Our target was a dirigent protein from a bacterium, and the sequence we worked with may be only one domain of it. Dirigent proteins are best known from plants, where they steer the stereochemistry of coupling reactions.

The target's sequence ran: MGAVMSSGGVRRGRYFQSTFTQNFALIAMVQLAESLDVKKGVAFLLVQERGSDSGEVLFQVVNNVMIRRPSNDEFLAGEAGTNYFGVAMGKLAVMMDTDANSGSLIFYLRKGETPYRGGLVKFEGRYRIFVGFSGGTEDQDVEIARTGMAMLFPK

The site combined an exposed strand edge, running roughly from S54 to V61, with a greasy patch beside it formed by F59, M66, F85, M89, A93 and M96. Around these lay polar and charged residues: D53 and N64, the acidic D97, and the basic R69, R110 and R128.

The binder was a small protein of 63 residues, and it started as: MERLEDGQYTIRLQSEDGSVSLTFKFLGLDEEQFEEVKEFVEENADFILSIQSTDYRRRRRRF

In the starting model, the binder's third strand, S21 to L27, paired with the target's strand edge through backbone hydrogen bonds. Its first helix lay over the greasy patch, and its arginine-rich second helix sat near D97 and R110. Every structure and every verdict here was computed, and nothing was measured at the bench. Each round tested one replacement on the template, meaning the best design so far.

## Round 1: position 26

The first replacement was F to Y at position 26, on the binder's third strand. F26 had packed against the target's F59, M66 and F85.

Predicted binding was sharply reduced, so the template stayed as it was. The model could not place Y26 with confidence. Tyrosine keeps the ring but adds a polar hydroxyl, which probably suited such greasy surroundings poorly.

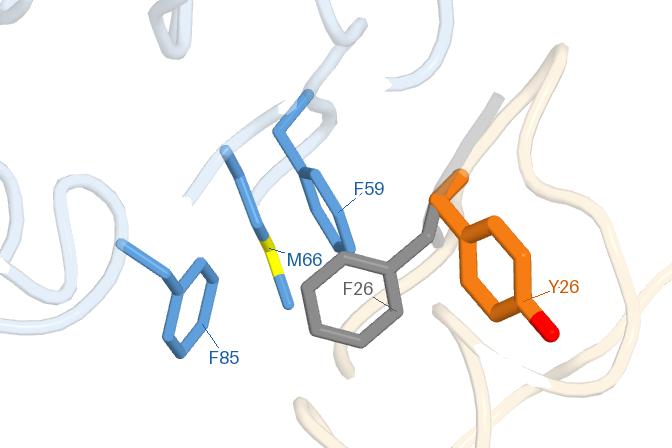
F26 (gray) and its replacement Y26 (orange) near the target's F59, M66 and F85 (blue). Dashes in these pictures mark polar contacts in a single prediction; the text counts only contacts that most of the models share.

## Round 2: position 25

Next came K to Y at position 25, one residue back on the same strand. K25 had packed against the target's E56 and L58, while its backbone hydrogen-bonded with V57 and F59.

The variant badly underperformed the template in silico and was dropped. Y25 had no reliable placement. A likely factor was the loss of lysine's positive charge beside the acidic E56.

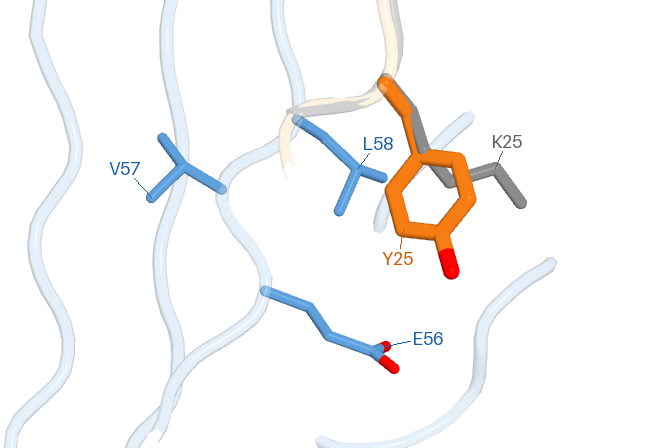
K to Y at binder position 25, with the target's E56, V57 and L58.

## Round 3: position 20

Here V became H at position 20, in the loop leading into the strand. V20 had made only slight contact with the target's D53.

The model judged this version less likely to bind, and V20 was kept. H20 touched D53 no more than valine had. The visible change was elsewhere: the binder's Q52 lost its hydrogen bonds to the target's Q48 and to the backbone of S52. That may account for the drop, though how H20 would have caused it was unclear.

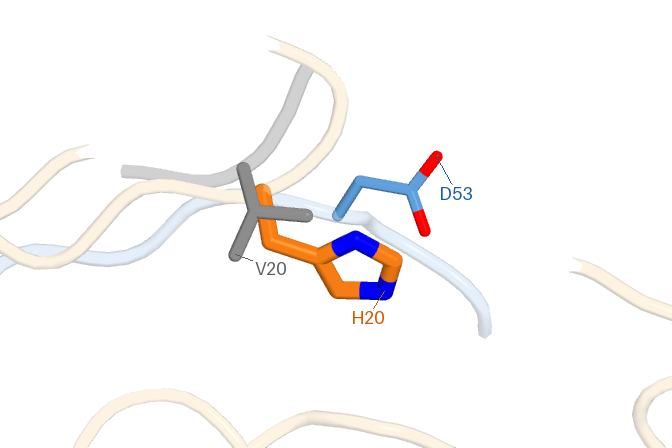
V to H at binder position 20, with the target's D53.

## Round 4: position 33

This round put L in place of Q at position 33, on the first helix. The side chain of Q33 had hydrogen-bonded to the backbone of the target's M66 and I67, and it had packed against N64.

Predicted binding was reduced, and the template kept its glutamine. L33 could not be positioned confidently. Leucine cannot form hydrogen bonds through its side chain, so those links to the target's backbone were probably missed.

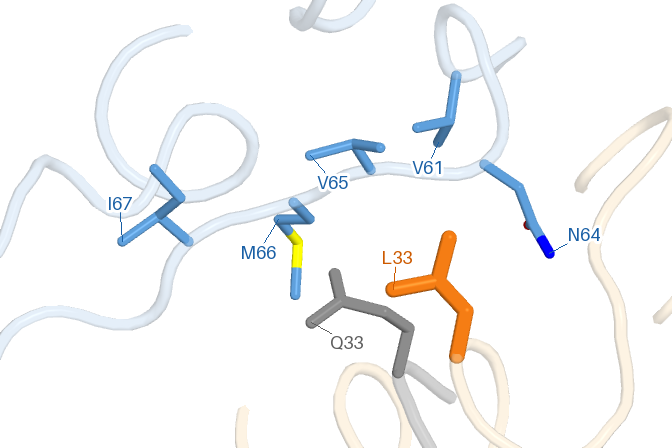
Q to L at binder position 33, with the target's V61, N64, V65, M66 and I67.

## Round 5: position 22

At position 22, on the third strand, L gave way to R. L22 had packed against the target's G55.

By the model, the variant was far less likely to bind, and it went no further. R22 had no dependable pose. Hydrophobic target residues, among them L46, V57 and L92, lay nearby, and a long, charged side chain was probably a poor match for them.

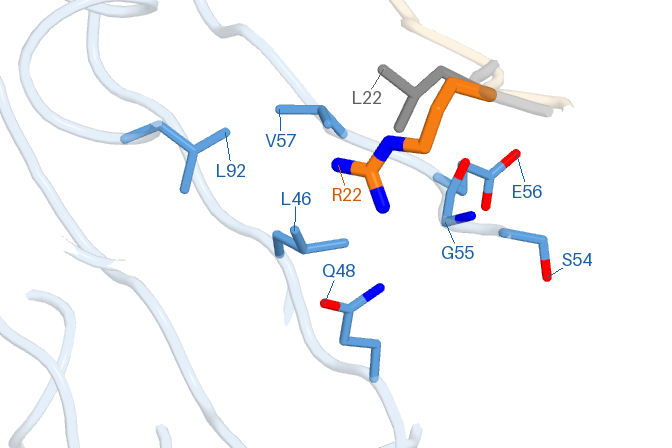
L to R at binder position 22, laid onto the earlier design's pose, with the target's L46, Q48, S54, G55, E56, V57 and L92.

## Round 6: position 29

The replacement was L to Y at position 29, in the loop after the strand. L29 had packed against the target's V61 and M66.

This one underperformed the template in silico, so L29 remained. Y29 was not placed with any certainty. Tyrosine is bulkier and more polar than leucine, and either property could have upset a small greasy contact.

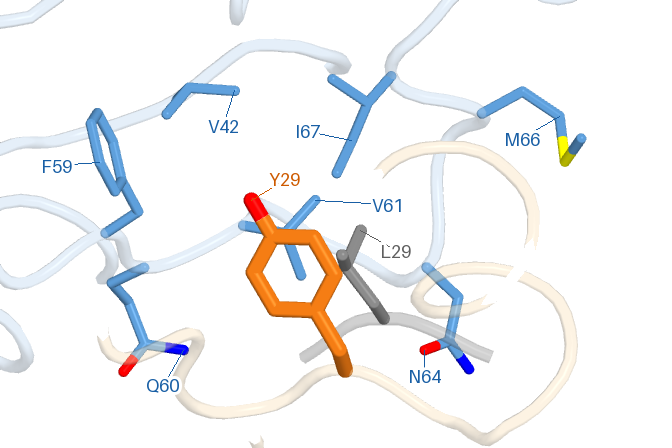
L to Y at binder position 29, with the target's V42, F59, Q60, V61, N64, M66 and I67.

## Round 7: position 33 again

Position 33 came back, this time with Q to I. The template still had Q33 bonded to the backbone of M66 and I67 and packed against N64.

Again predicted binding was reduced, and again glutamine stayed. I33 had no trustworthy placement. Isoleucine, like leucine, has no polar group on its side chain, which fits the idea that this spot wanted a hydrogen-bonding residue.

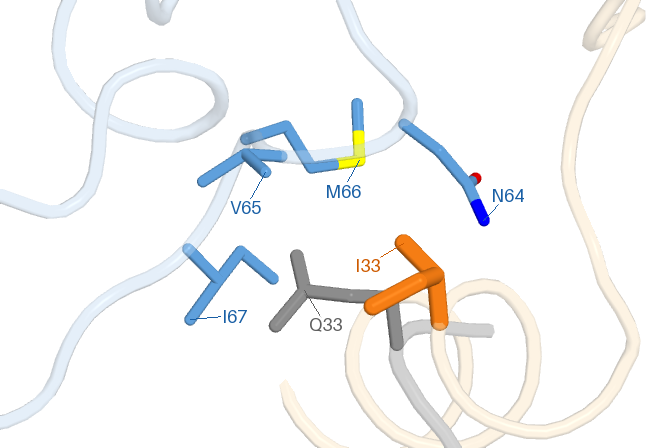
Q to I at binder position 33, with the target's N64, V65, M66 and I67.

## Round 8: position 40

Further along the first helix, F was swapped for L at position 40. F40 had packed against the target's F85 and G86.

The variant was less likely to bind, by the model, and was set aside. L40 was not confidently posed. Leucine is also greasy, but it is smaller and has no aromatic ring, so it probably covered F85 less well.

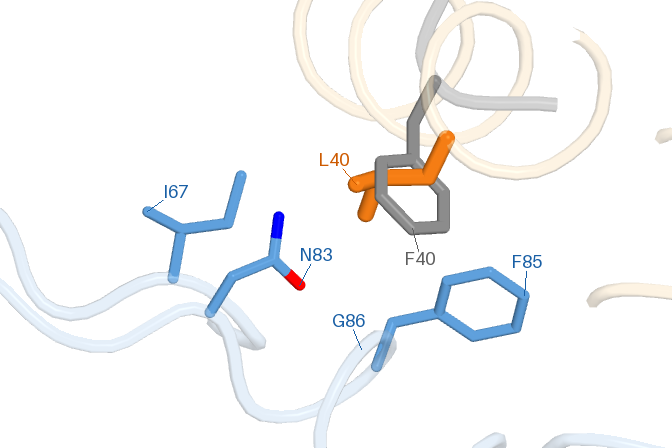
F to L at binder position 40, with the target's I67, N83, F85 and G86.

## Round 9: position 27

Now L was replaced by K at position 27, at the end of the third strand. L27's backbone had hydrogen-bonded with the target's F59 and V61, and its side chain had packed against Q60.

The variant outperformed the template in silico by a wide margin and became the new template. K27 kept both backbone pairings but no longer packed on Q60. Near D97, the binder's R57 gained a contact, while R60 lost its packing on R110. These shifts don't fully explain so large a gain; perhaps a charged side chain simply sat better than a greasy one beside the polar Q60.

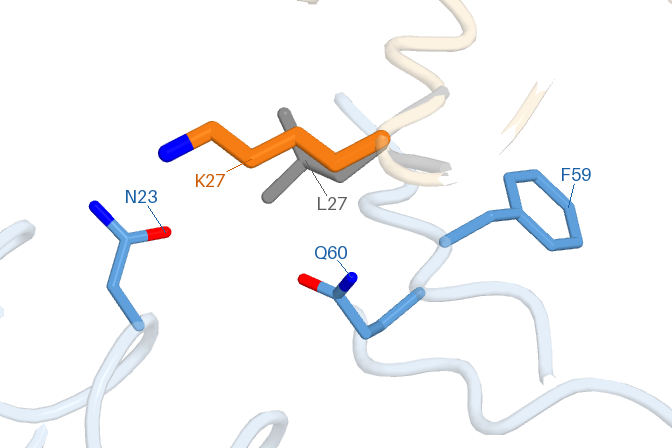
L to K at binder position 27, with the target's N23, F59 and Q60.

## Round 10: position 29 again

With K27 in place, L to Y at position 29 was tried once more. L29 still packed against the target's V61 and M66.

Predicted binding was strongly reduced, and the K27 template stood. Y29 once more lacked a reliable pose. The new background had not made the larger, more polar side chain any more welcome.

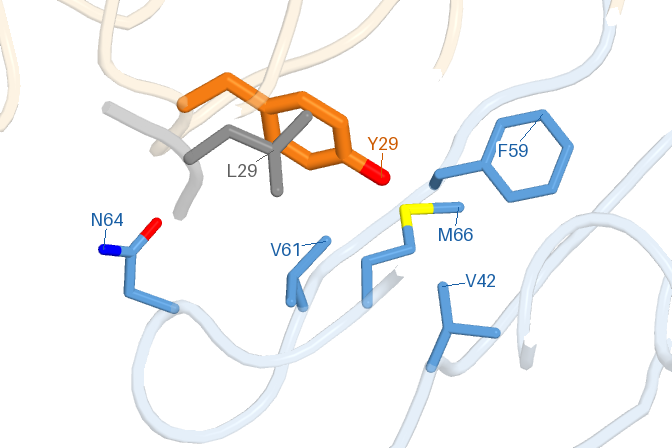
L to Y at binder position 29 in the K27 background, laid onto the earlier design's pose, with the target's V42, F59, V61, N64 and M66.

## Round 11: position 20 again

V to T was the replacement at position 20, where V20 still made only a slight contact with D53.

Predicted binding was essentially unchanged, and V20 was retained. T20 touched D53 just as lightly. Threonine is close to valine in size, and with so little contact at stake its added polarity probably mattered little.

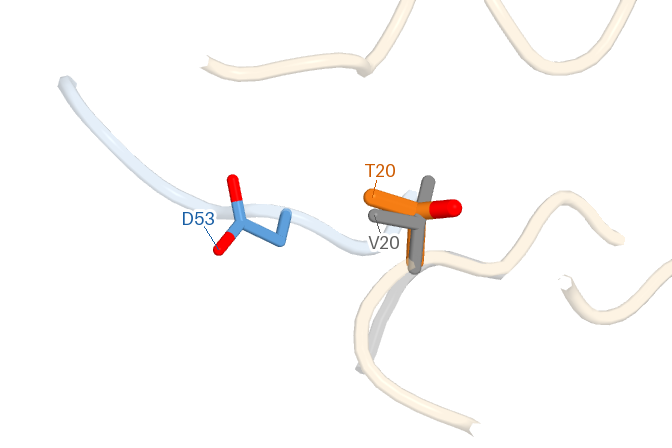
V to T at binder position 20, with the target's D53.

## Round 12: position 60

The second helix came next, with R to L at position 60. R60 had formed a salt bridge with the target's D97, but it also sat near the like-charged R110.

The model saw no real difference, so the arginine stayed. L60 made no steady contact with the target, and the binder's R57 lost its packing on D97. Removing R60 took away an attraction and a repulsion together, and the two may roughly have cancelled.

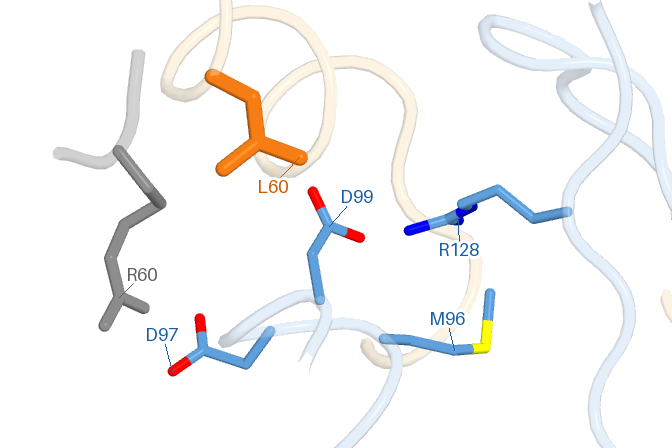
R to L at binder position 60, with the old binder laid onto the new pose and the target's M96, D97, D99 and R128.

## Round 13: position 21

At position 21, on the third strand, S became T. S21 had met the target through backbone hydrogen bonds with D53 and G55.

The variant came out level with the template, which was left alone. T21 kept the same backbone bonds. Since the recorded contacts here came from the backbone, a modest change of side chain probably had little to disturb.

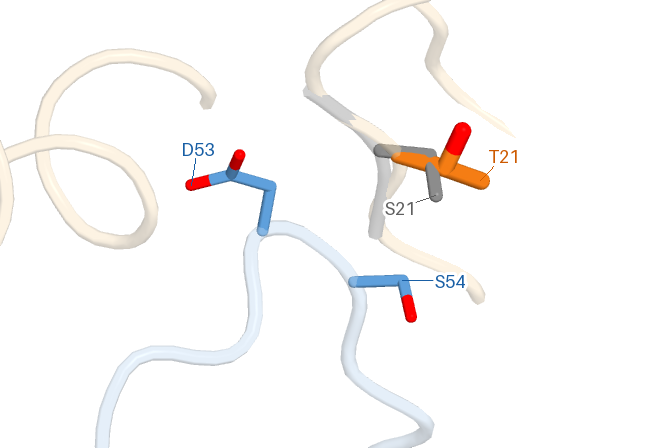
S to T at binder position 21, with the target's D53 and S54.

## Round 14: position 58

This replacement reversed a charge: R to E at position 58, on the second helix. R58 had held no steady contact with the target.

Predicted binding stayed about where it was, and R58 was kept. E58 had no steady contact either, so its charge probably lay too far from the interface to count for much.

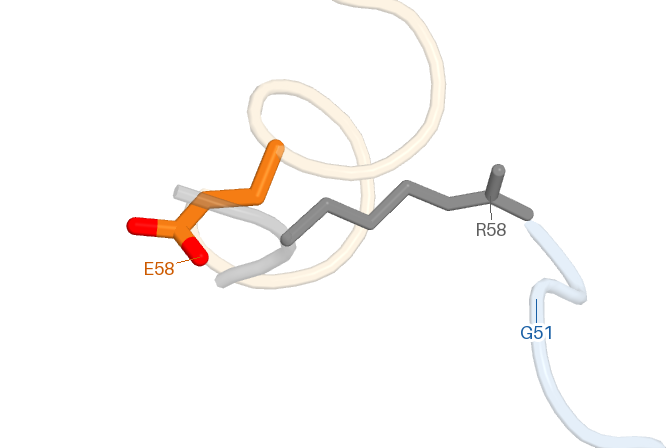
R to E at binder position 58, with the target's G51.

## Round 15: position 60 again

Position 60 returned with R to S. As before, R60 bridged to the target's D97 while sitting near R110.

Once again the prediction barely moved, and the template held. S60 made no steady contact with the target. Like leucine, serine gave up both the attraction to D97 and the repulsion from R110, so the same balance could explain the result.

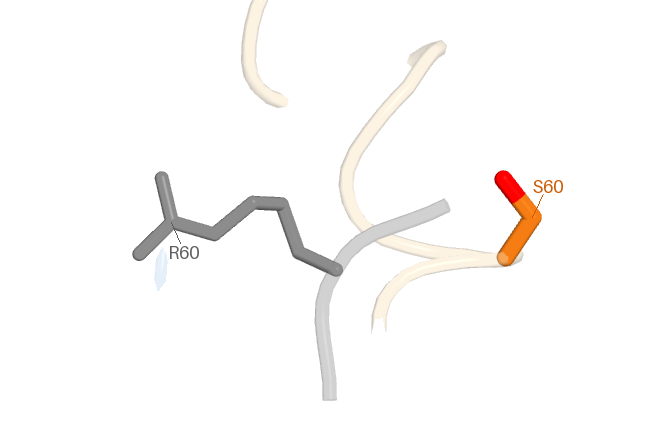
R to S at binder position 60, with the old binder laid onto the new pose and no target residue close enough to be drawn.

## Round 16: position 37

On the first helix, V was cut back to A at position 37. V37 had packed against the target's M66, I67 and F85.

Predicted binding was improved, and A37 joined K27 in the template. A37 touched only F85. Around it, the binder's L22 gained V57, F40 gained M89 and F47 gained A93, while F24 lost V57, L29 lost M66 and R57 lost D97. The smaller side chain may have let its neighbours settle differently against the greasy patch.

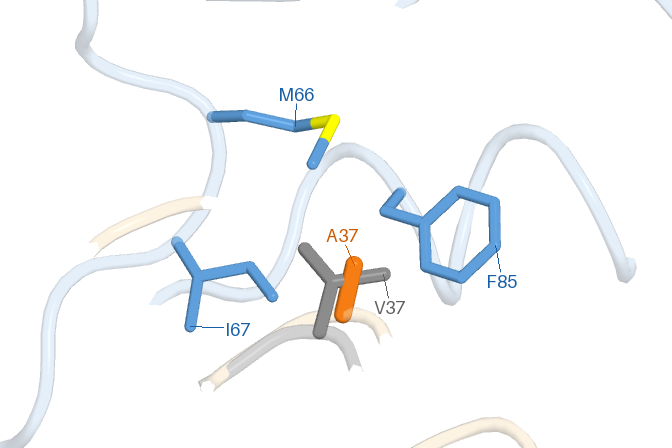
V to A at binder position 37, with the target's M66, I67 and F85.

## Round 17: position 52

Q to F was tried at position 52, at the far end of the first helix. The side chain of Q52 had hydrogen-bonded to Q48 and to the backbone of D53 and S54, and it had also packed on D53 and S54.

By the model, the variant was neither more nor less likely to bind, and Q52 stayed. F52 packed instead on the target's L46, V57 and M96. Greasy contact had replaced hydrogen bonding, apparently at about equal value, though several neighbouring contacts shifted too.

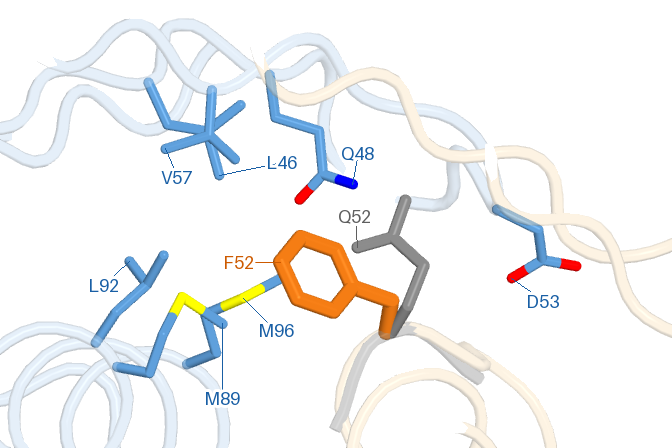
Q to F at binder position 52, with the target's L46, Q48, D53, V57, M89, L92 and M96.

## Round 18: position 40 again

Position 40 was revisited with F to Y. In the current template, F40 packed against the target's F85, G86 and M89.

Predicted binding was unchanged, give or take, and phenylalanine kept its place. Y40 still packed on F85 and G86, and it exchanged M89 for the polar N83. The binder's E36 lost its salt bridge with R69. Keeping the aromatic ring probably preserved most of the contact.

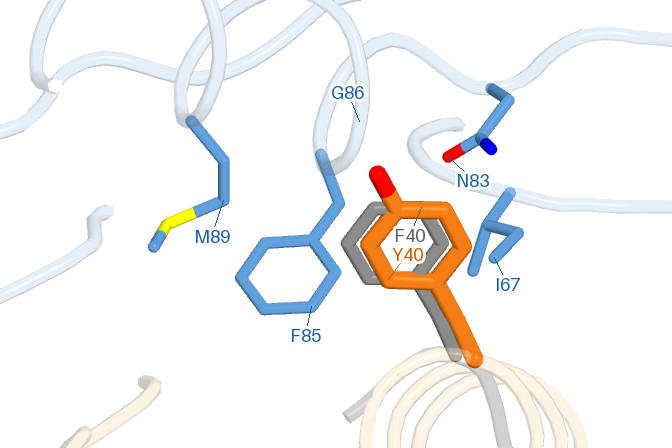
F to Y at binder position 40, with the target's I67, N83, F85, G86 and M89.

## The final design

The best design overall was therefore the start with two replacements, L to K at position 27 and V to A at position 37. It far outperformed the start in silico, and its interface was modelled with confidence.

Its sequence was: MERLEDGQYTIRLQSEDGSVSLTFKFKGLDEEQFEEAKEFVEENADFILSIQSTDYRRRRRRF

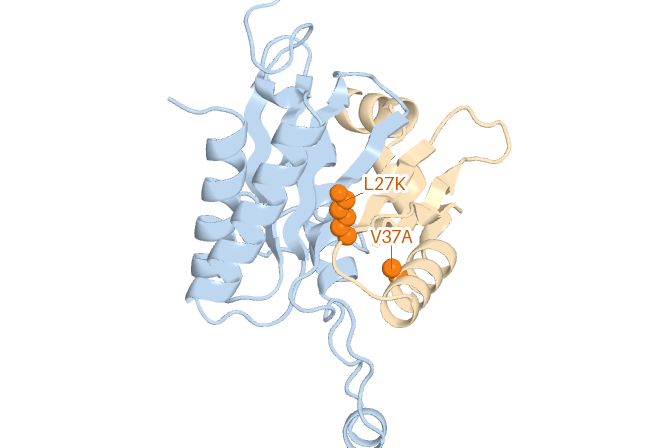
The whole final complex, with the target in pale blue, the binder in pale orange, and the two changed side chains, K27 and A37, as orange spheres.

## What this target wanted

The predictions favoured a binder strand paired with the target's edge from D53 to V61. Along it, position 26 called for a purely greasy aromatic, since even a hydroxyl was costly, and position 22 for a greasy residue rather than arginine. Position 25 favoured lysine, near E56, over tyrosine. Position 27 favoured lysine over leucine, for reasons the contacts only partly showed. In the loop that followed, position 29 favoured leucine, and tyrosine failed there in both backgrounds.

On the first helix, position 33 favoured a side chain able to hydrogen-bond to the backbone of M66 and I67, and both greasy substitutes did worse. Position 37 favoured a small residue. Position 40 favoured an aromatic over leucine, although leucine and tyrosine were tested on different templates. Position 52 accepted either a hydrogen-bonding glutamine or a greasy phenylalanine.

Positions 21, 58 and 60 tolerated what was tried, so the predictions gave little reason to rely on the salt bridge from R60 to D97. Position 20 accepted threonine but not histidine, though histidine was tried only before K27 arrived. Above all, the predictions advised against putting polar or charged groups into the greasy patch, and against giving up side-chain hydrogen bonds to the target's backbone without new contacts in return.